The surface covered by this nanobody lay across helices and neighbouring strands of a PadR family DNA-binding transcriptional regulator from Actinomycetes. The helices presented tyrosines and aspartates, while the strands mixed aliphatic side chains with arginines. All structures and outcomes described here were computed rather than measured, and real binding may differ.

Target sequence: MDTPLREPTYLILTALAAEPLHGYGIIGEVSALSDGRVALRPGTLYGALDRLVDAGLVEVDREEVVDGRLRRYYRLSPSGDATLAAETERMRRNVEAATARLRRRAAARTGAHLAGGLA

Starting nanobody: EVQLVESGGGLVKPGGSLRLSCAASGFTFSDYIMAWFRQAPGKEREFVSAIMSKTWTYYADSVKGRFTISRDNAKNSLYLQMNSLRAEDTAVYYCARFKDDDVYGRDGDAYYWGQGTLVTVSS

A model of the two together, with the target as the first chain:
Amino acid sequence: MDTPLREPTYLILTALAAEPLHGYGIIGEVSALSDGRVALRPGTLYGALDRLVDAGLVEVDREEVVDGRLRRYYRLSPSGDATLAAETERMRRNVEAATARLRRRAAARTGAHLAGGLA
Amino acid sequence: EVQLVESGGGLVKPGGSLRLSCAASGFTFSDYIMAWFRQAPGKEREFVSAIMSKTWTYYADSVKGRFTISRDNAKNSLYLQMNSLRAEDTAVYYCARFKDDDVYGRDGDAYYWGQGTLVTVSS
């Protein structure tokens, strides 16, 4: 009974699937993965990270202090990996179904157009 | 207009506890790292603790294990729970915000400050 992931959450998990990232690294990757459509503000990101850690899908990986600033890296947990994989498969099936129907609609329009022109 | 207003200071015996609060307004509170600093008489202001989120907190070594920073983004409030207080914790405590909302920003770091709240730890 898993609720489908919202796109920003899905993209956060996707970003972390490649490697552990700190907060601004995640913001950058989510923007890159979405071609700029999803631009997370820090508060939105850290709220999502808190919920993902509470749900066991993301873990704190490590922390470092660089130039007096704390960098905290997050990583995808095994449960997060499984959740991302399942959601990806659900989307793949939906994409497959929609693509098939759109292709048939386009072919029907082309066929009707040609038949109308020949008639 | 950025405003930070501290409260909760007072006189407490060594080993006692206090909880400081900071009410924030004039900005999107959840987007910024918030911090506590303190200044003892005749000393420079020193870092105590910072928080971005539940999973992003940082403490000066002198307060680790005794102080807990927290925030409530719905109430635009920052907190500092101070336990096992010592005489050397006596100071004016300041709520602070970074100037910008990034830790790695181009414009560098500057803090907005409250007026402070006095904590006195004395027998």
């Amino acid at each position: 009974m898993d609720t489908p992931l919202r796109e920003p959450t899905y993209l956060i998990l996707t970003a972390l699937a490649a490697e552990p990232l700190h907060g601004y690294g995640i913001i950058g990757e989510v923007s890159a993965l979405s071609d700029g459509r999803v631009a997370l503000r820090p508060g939105t990101l850290y709220g999502a990270l808190d919920r993902l850690v509470d749900a066991g899908l993301v873990e704190v990986d490590r922390e470092e202090v660089v130039d007096g600033r704390l960098r905290r890296y997050y990583r995808l947990s095994p449960s997060g990996d499984a959740t991302l994989a399942a959601e990806t498969e659900r989307m793949r099936r939906n994409v497959e179904a929609a693509t098939a129907r759109l292709r048939r609609r386009a072919a029907a329009r082309t066929g009707a157009h040609l038949a109308g022109g020949l008639a | 207009e950025v405003q930070l207003v501290e409260s909760g200071g007072g006189l407490v015996k060594p080993g006692g506890s206090l909880r400081l609060s900071c009410a924030a307004s004039g900005f999107t509170f959840s987007d910024y790292i918030m911090a506590w600093f303190r200044q003892a008489p005749g000393k420079e202001r020193e870092f105590v603790s910072a928080i971005m989120s539940k999973t992003w907190t940082y403490y000066a070594d002198s307060v680790k294990g005794r102080f807990t920073i927290s925030r409530d983004n719905a109430k635009n409030s920052l907190y500092l729970q101070m336990n096992s207080l010592r005489a050397e914790d006596t100071a004016v405590y300041y709520c602070a915000r970074f100037k910008d909302d990034d830790v790695y920003g181009r414009d560098g770091d500057a803090y907005y400050w409250g007026q402070g709240t006095l904590v006195t730890v004395s027998s």

Residues are numbered sequentially along each chain, without an antibody numbering scheme. The binder's CDR2 formed the core of the starting interface, meeting target Y46, D50, L70 and R72. CDR1 reached target R41, and CDR3 lay against target Y24 and R69. This design served as the first lead.

The first mutant was S53R+T57F. Binder S53 had rested on target Y46 and hydrogen-bonded to D50, while binder T57 bonded to target R72 through its backbone. The mutant was predicted to associate far less readily than the current lead. No reliable pose emerged; arginine may have been too long for the serine's site.

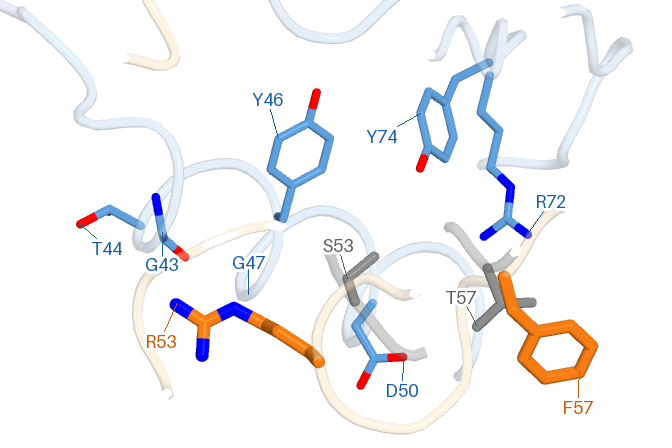
S53R+T57F near target Y46, D50 and R72, with old side chains gray, new ones orange and target residues blue. The close-ups each come from a single predicted structure, whose polar contacts are dashed; only those that persist from model to model count as bonds in the text.

W56F+V103I altered a tryptophan lying against target Y46, L70 and R72, and a valine touching target Y24. With these mutations, the nanobody was expected to bind far worse. Its placement was uncertain, but a smaller ring plausibly could not span the patch covered by the indole.

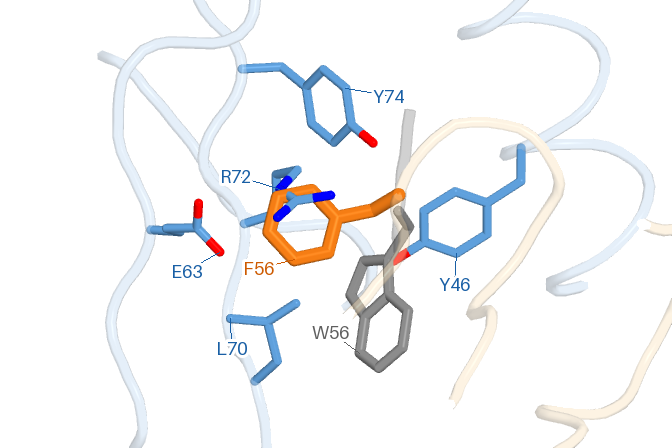
W56F, overlaid on the lead's pose, beside target Y46, L70 and R72.

W56F+D109N paired the same ring change with neutralization of an aspartate that formed a salt bridge to target R69. In their presence, predicted binding appeared greatly diminished, again without a dependable pose. The shared W56F came under suspicion, although it was never tested alone.

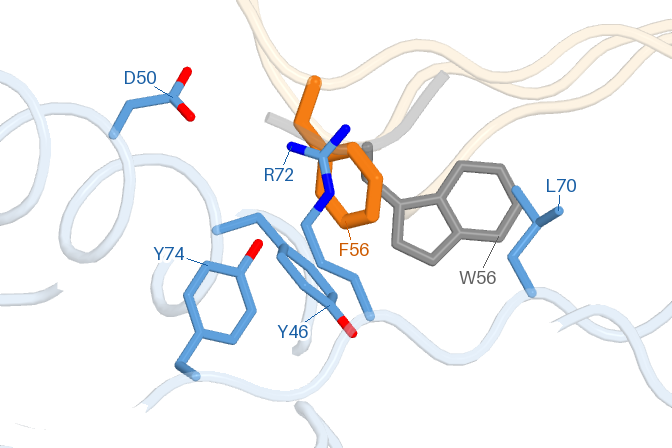
W56F among target Y46, L70, R72 and Y74.

M52L+W56D replaced the methionine against target P42 and Y46, together with the same tryptophan. This mutant was computed to associate far less readily, and could not be placed with confidence. Aspartate might have attracted target R72, but probably offered too little surface to replace an indole.

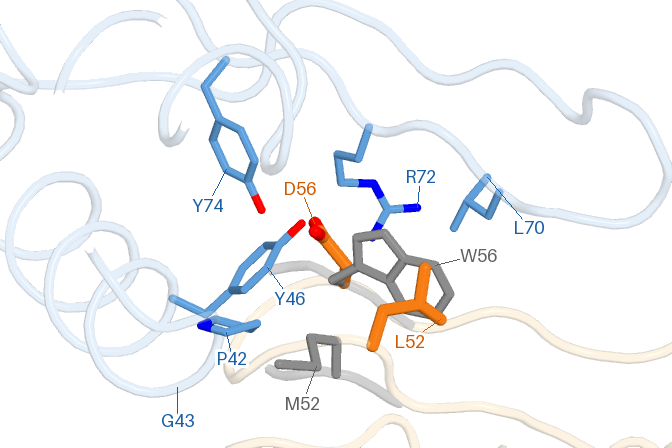
M52L+W56D, overlaid on the lead's pose, near target P42, Y46 and R72.

D31Q+T55V changed two polar residues. Binder D31 had formed a salt bridge with target R41 and a hydrogen bond to the G43 backbone; binder T55 had hydrogen-bonded to target D50, R72 and Y74. The nanobody was expected to bind far worse, and no convincing complex resulted. Losing either the charge or the hydroxyl could have been responsible.

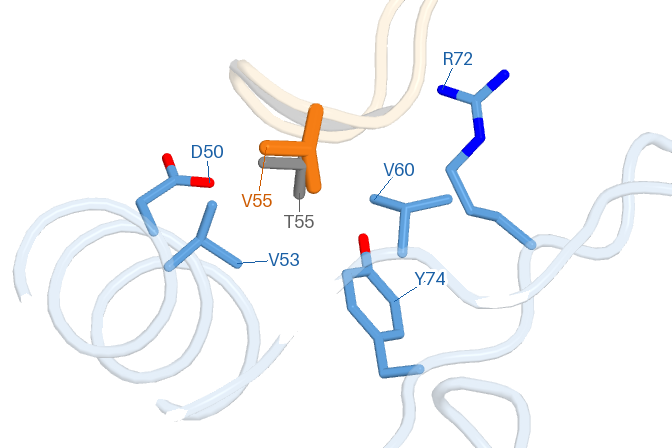
T55V, overlaid on the lead's pose, near target D50, V53 and Y74.

T57W+G105K enlarged the threonine whose backbone bonded to target R72 and a glycine with no persistent contact. With both present, predicted binding appeared enhanced, and this mutant became the current lead. Binder W57 kept the backbone bond, which needs no particular side chain, while K105 grazed target R69. These contacts did not clearly explain the gain.

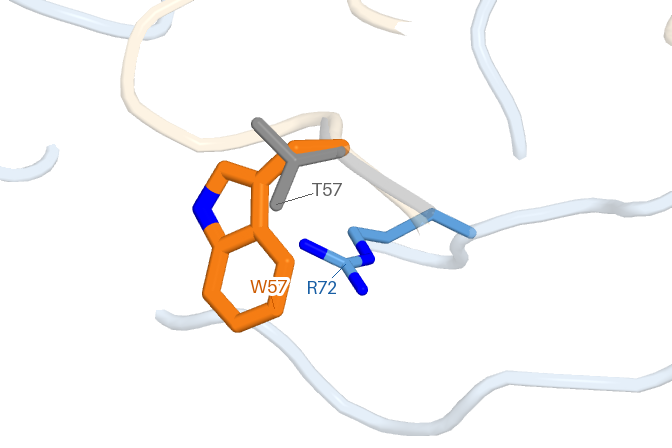
T57W beside target R72.

Y58F+D102N removed the hydroxyl from a ring then resting on target L70, and the charge from an aspartate against target Y24. The mutant was predicted to associate more readily than the current lead, and both mutations were carried forward. Binder F58 now met target E63, V65, L70, R71 and R72, whereas N102 only brushed target Y24. The less polar ring may have settled more closely on the strands, although the two mutations were not separated.

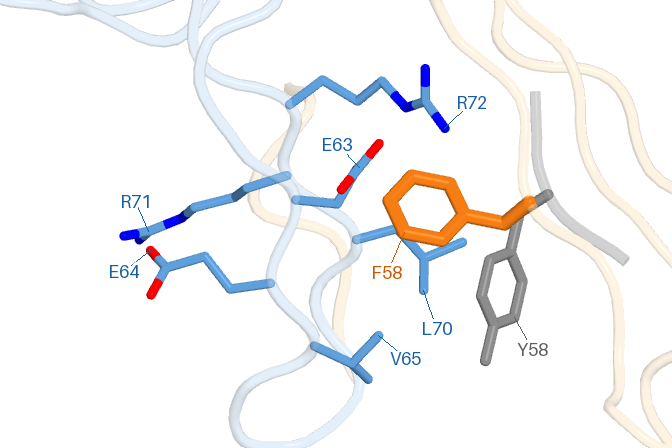
Y58F against target E63, V65, L70, R71 and R72.

F58M+D101I replaced that phenylalanine and an aspartate that touched target Y24 and bonded to it through the backbone. The nanobody was expected to bind worse, so the lead stood. Binder M58 retained only target L70, and I101 met target P42 instead of Y24. Binder F47 also left target L70, and T55 lost its backbone bond to target D50. A flexible chain probably covered the strands less well than a flat ring.

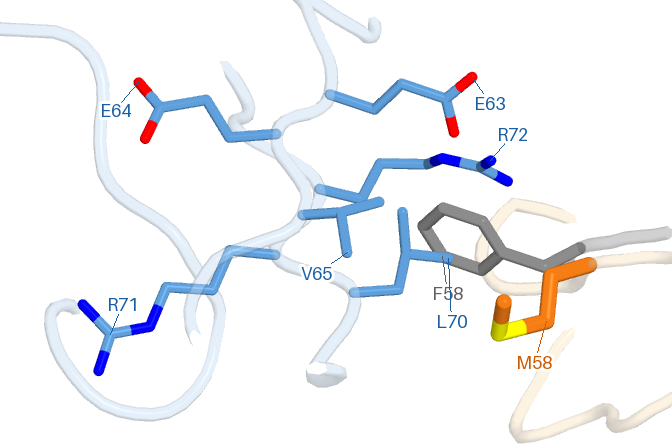
F58M near target E63, V65, L70 and R72.

T55S+Y104G trimmed the threonine, which also nestled against target V53 and Y74, and a tyrosine now lying on target R69. In their presence, modelled binding appeared greatly diminished. No trustworthy pose was found. Serine preserved the hydroxyl, so the missing methyl, the missing ring or a looser CDR3 may have mattered.

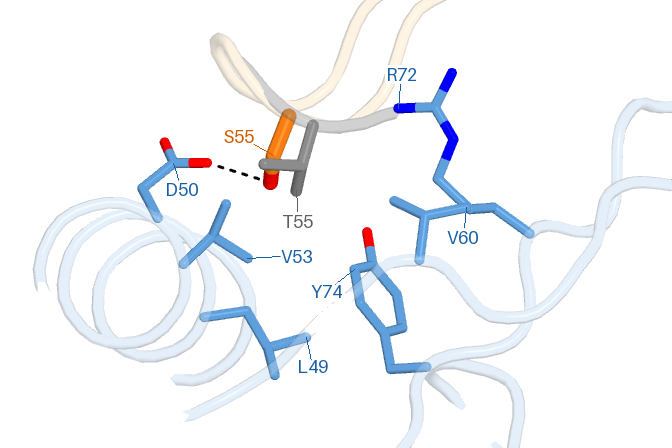
T55S among target D50, V53, V60 and Y74.

W56Y+Y104D altered the tryptophan spanning target Y46, L70 and R72, and the tyrosine on target R69. This mutant was predicted to associate far less readily. Binder Y56 still touched target Y46 and R72 but traded packing against L70 for a hydrogen bond to its backbone. Binder D104 bonded to target H22, while F58 lost target E63 and R72. The new polar contacts apparently did not repay the lost packing.

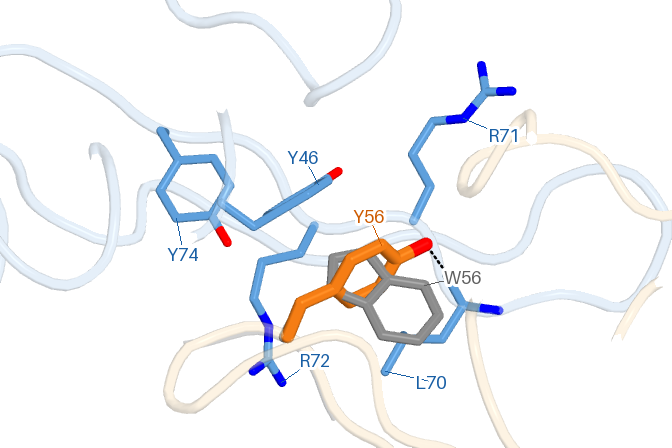
W56Y beside target Y46, L70 and R72.

W56M+F58V made aliphatic residues of two aromatics that shared target L70 and R72. With these mutations, the nanobody was expected to bind far worse. Binder M56 kept only target Y46, and V58 only target L70. The pose shifted, binder S53 and K54 lost hydrogen bonds to target D50, and F47 left target L70. The rings may therefore have helped to position the whole loop.

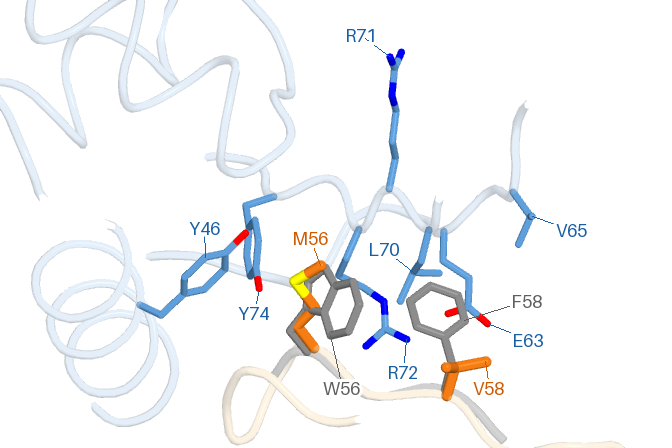
W56M+F58V near target Y46, V65, L70 and R72.

A50M+W56E enlarged an alanine that skimmed target L70 and put an acid in the tryptophan's place by target Y46 and R72. Predicted binding appeared greatly diminished, with no well-defined pose. Loss of the indole was again a plausible cause, though the methionine could also have crowded the interface.

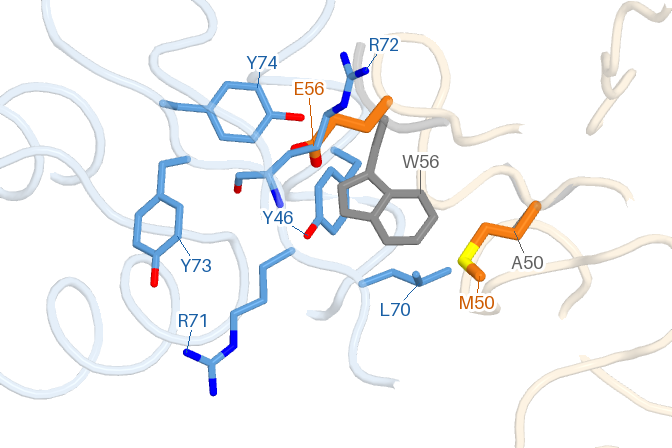
A50M+W56E, overlaid on the lead's pose, near target Y46, L70 and R72.

D31I+T55H replaced the aspartate paired with target R41 and the threonine bonded to target D50 and Y74. The mutant was computed to associate far less readily, and its position remained unresolved. Isoleucine could not form the salt bridge, and histidine was perhaps too bulky for the threonine's niche.

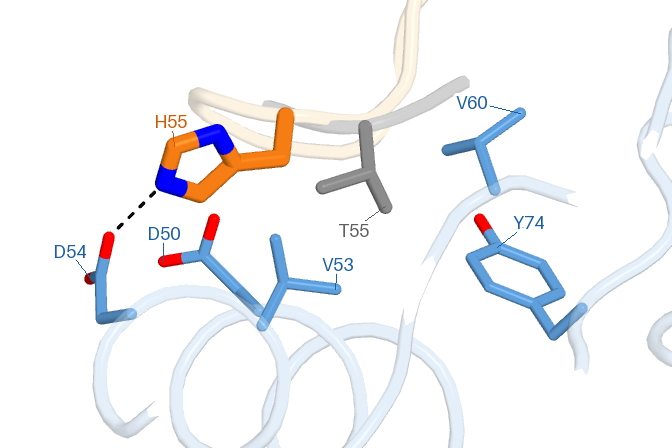
T55H among target D50, V53 and Y74.

S53D+D101E changed the serine bonded to target D50 and lengthened the aspartate against target Y24. The nanobody was expected to bind far worse. No credible complex was available to inspect, but a carboxylate beside target D50 would probably have been repelled.

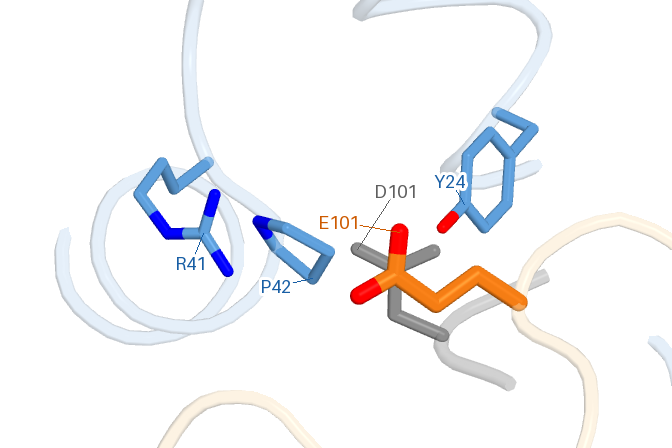
D101E, overlaid on the lead's pose, near target Y24, R41 and P42.

K54S+K105V removed two binder lysines: K54 had lain against target D50 and formed a salt bridge with D54, while K105 brushed target G68, R69 and L70. In their absence, predicted binding appeared greatly diminished. Binder S54 hydrogen-bonded to target D50, and V105 only grazed target L70. The lost salt bridge seemed the likelier cause.

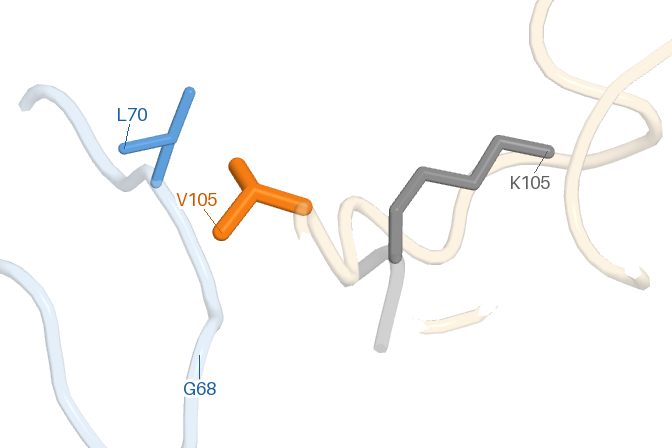
K105V near target G68 and L70, with the lead overlaid on the mutant's pose.

W57T+K105Q restored threonine where tryptophan now leaned on target R72, and replaced the lysine skimming target G68 to L70. The mutant was predicted to associate less readily than the current lead. Binder T57 kept the backbone bond to target R72 without the packing, and Q105 made no lasting contact. Either loss could have contributed.

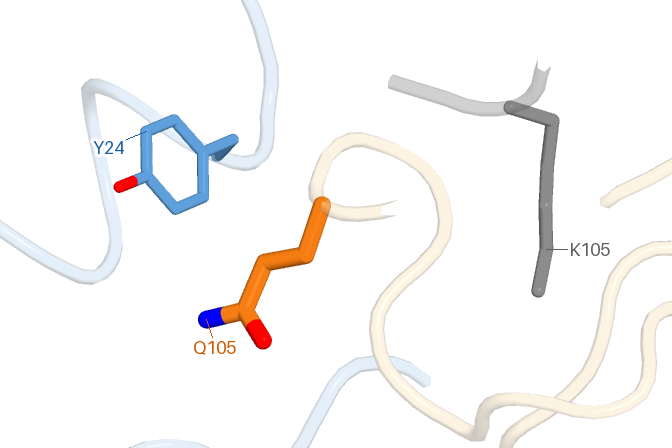
K105Q with target Y24, the lead overlaid on the mutant's pose.

The best design overall carried T57W+Y58F+D102N+G105K. It was predicted to bind far better than the starting nanobody, with a confidently modelled interface.

Final nanobody: EVQLVESGGGLVKPGGSLRLSCAASGFTFSDYIMAWFRQAPGKEREFVSAIMSKTWWFYADSVKGRFTISRDNAKNSLYLQMNSLRAEDTAVYYCARFKDDNVYKRDGDAYYWGQGTLVTVSS

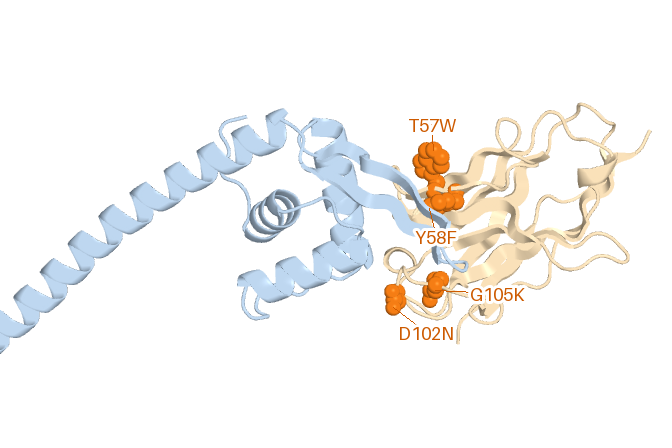
The final complex, with the target pale blue, the binder pale orange and side chains that differ from the start as orange spheres.

The predictions favored a binder whose CDR2 met the target's acidic helix with polar residues and its strands with aromatic ones. On the helical side, this meant small hydroxyl-bearing S53 and T55 for target D50, positive K54 for target D54, and M52 against target P42 and Y46. Toward the strands, it meant W56 spanning target Y46, L70 and R72, W57 on target R72, and F58 over target V65 and L70. At the edges, the favored binder paired acidic D31 with target R41, laid D101 and V103 against target Y24, and kept Y104 and K105 near target R69.

Because mutations came in pairs, individual preferences remained inferences. The predictions most consistently disfavored mutants that replaced binder W56, even with another aromatic, or T55, even with serine or valine. They also argued against a charge at binder position 53, an aliphatic residue at 58, and removal of the charges at 31 and 54.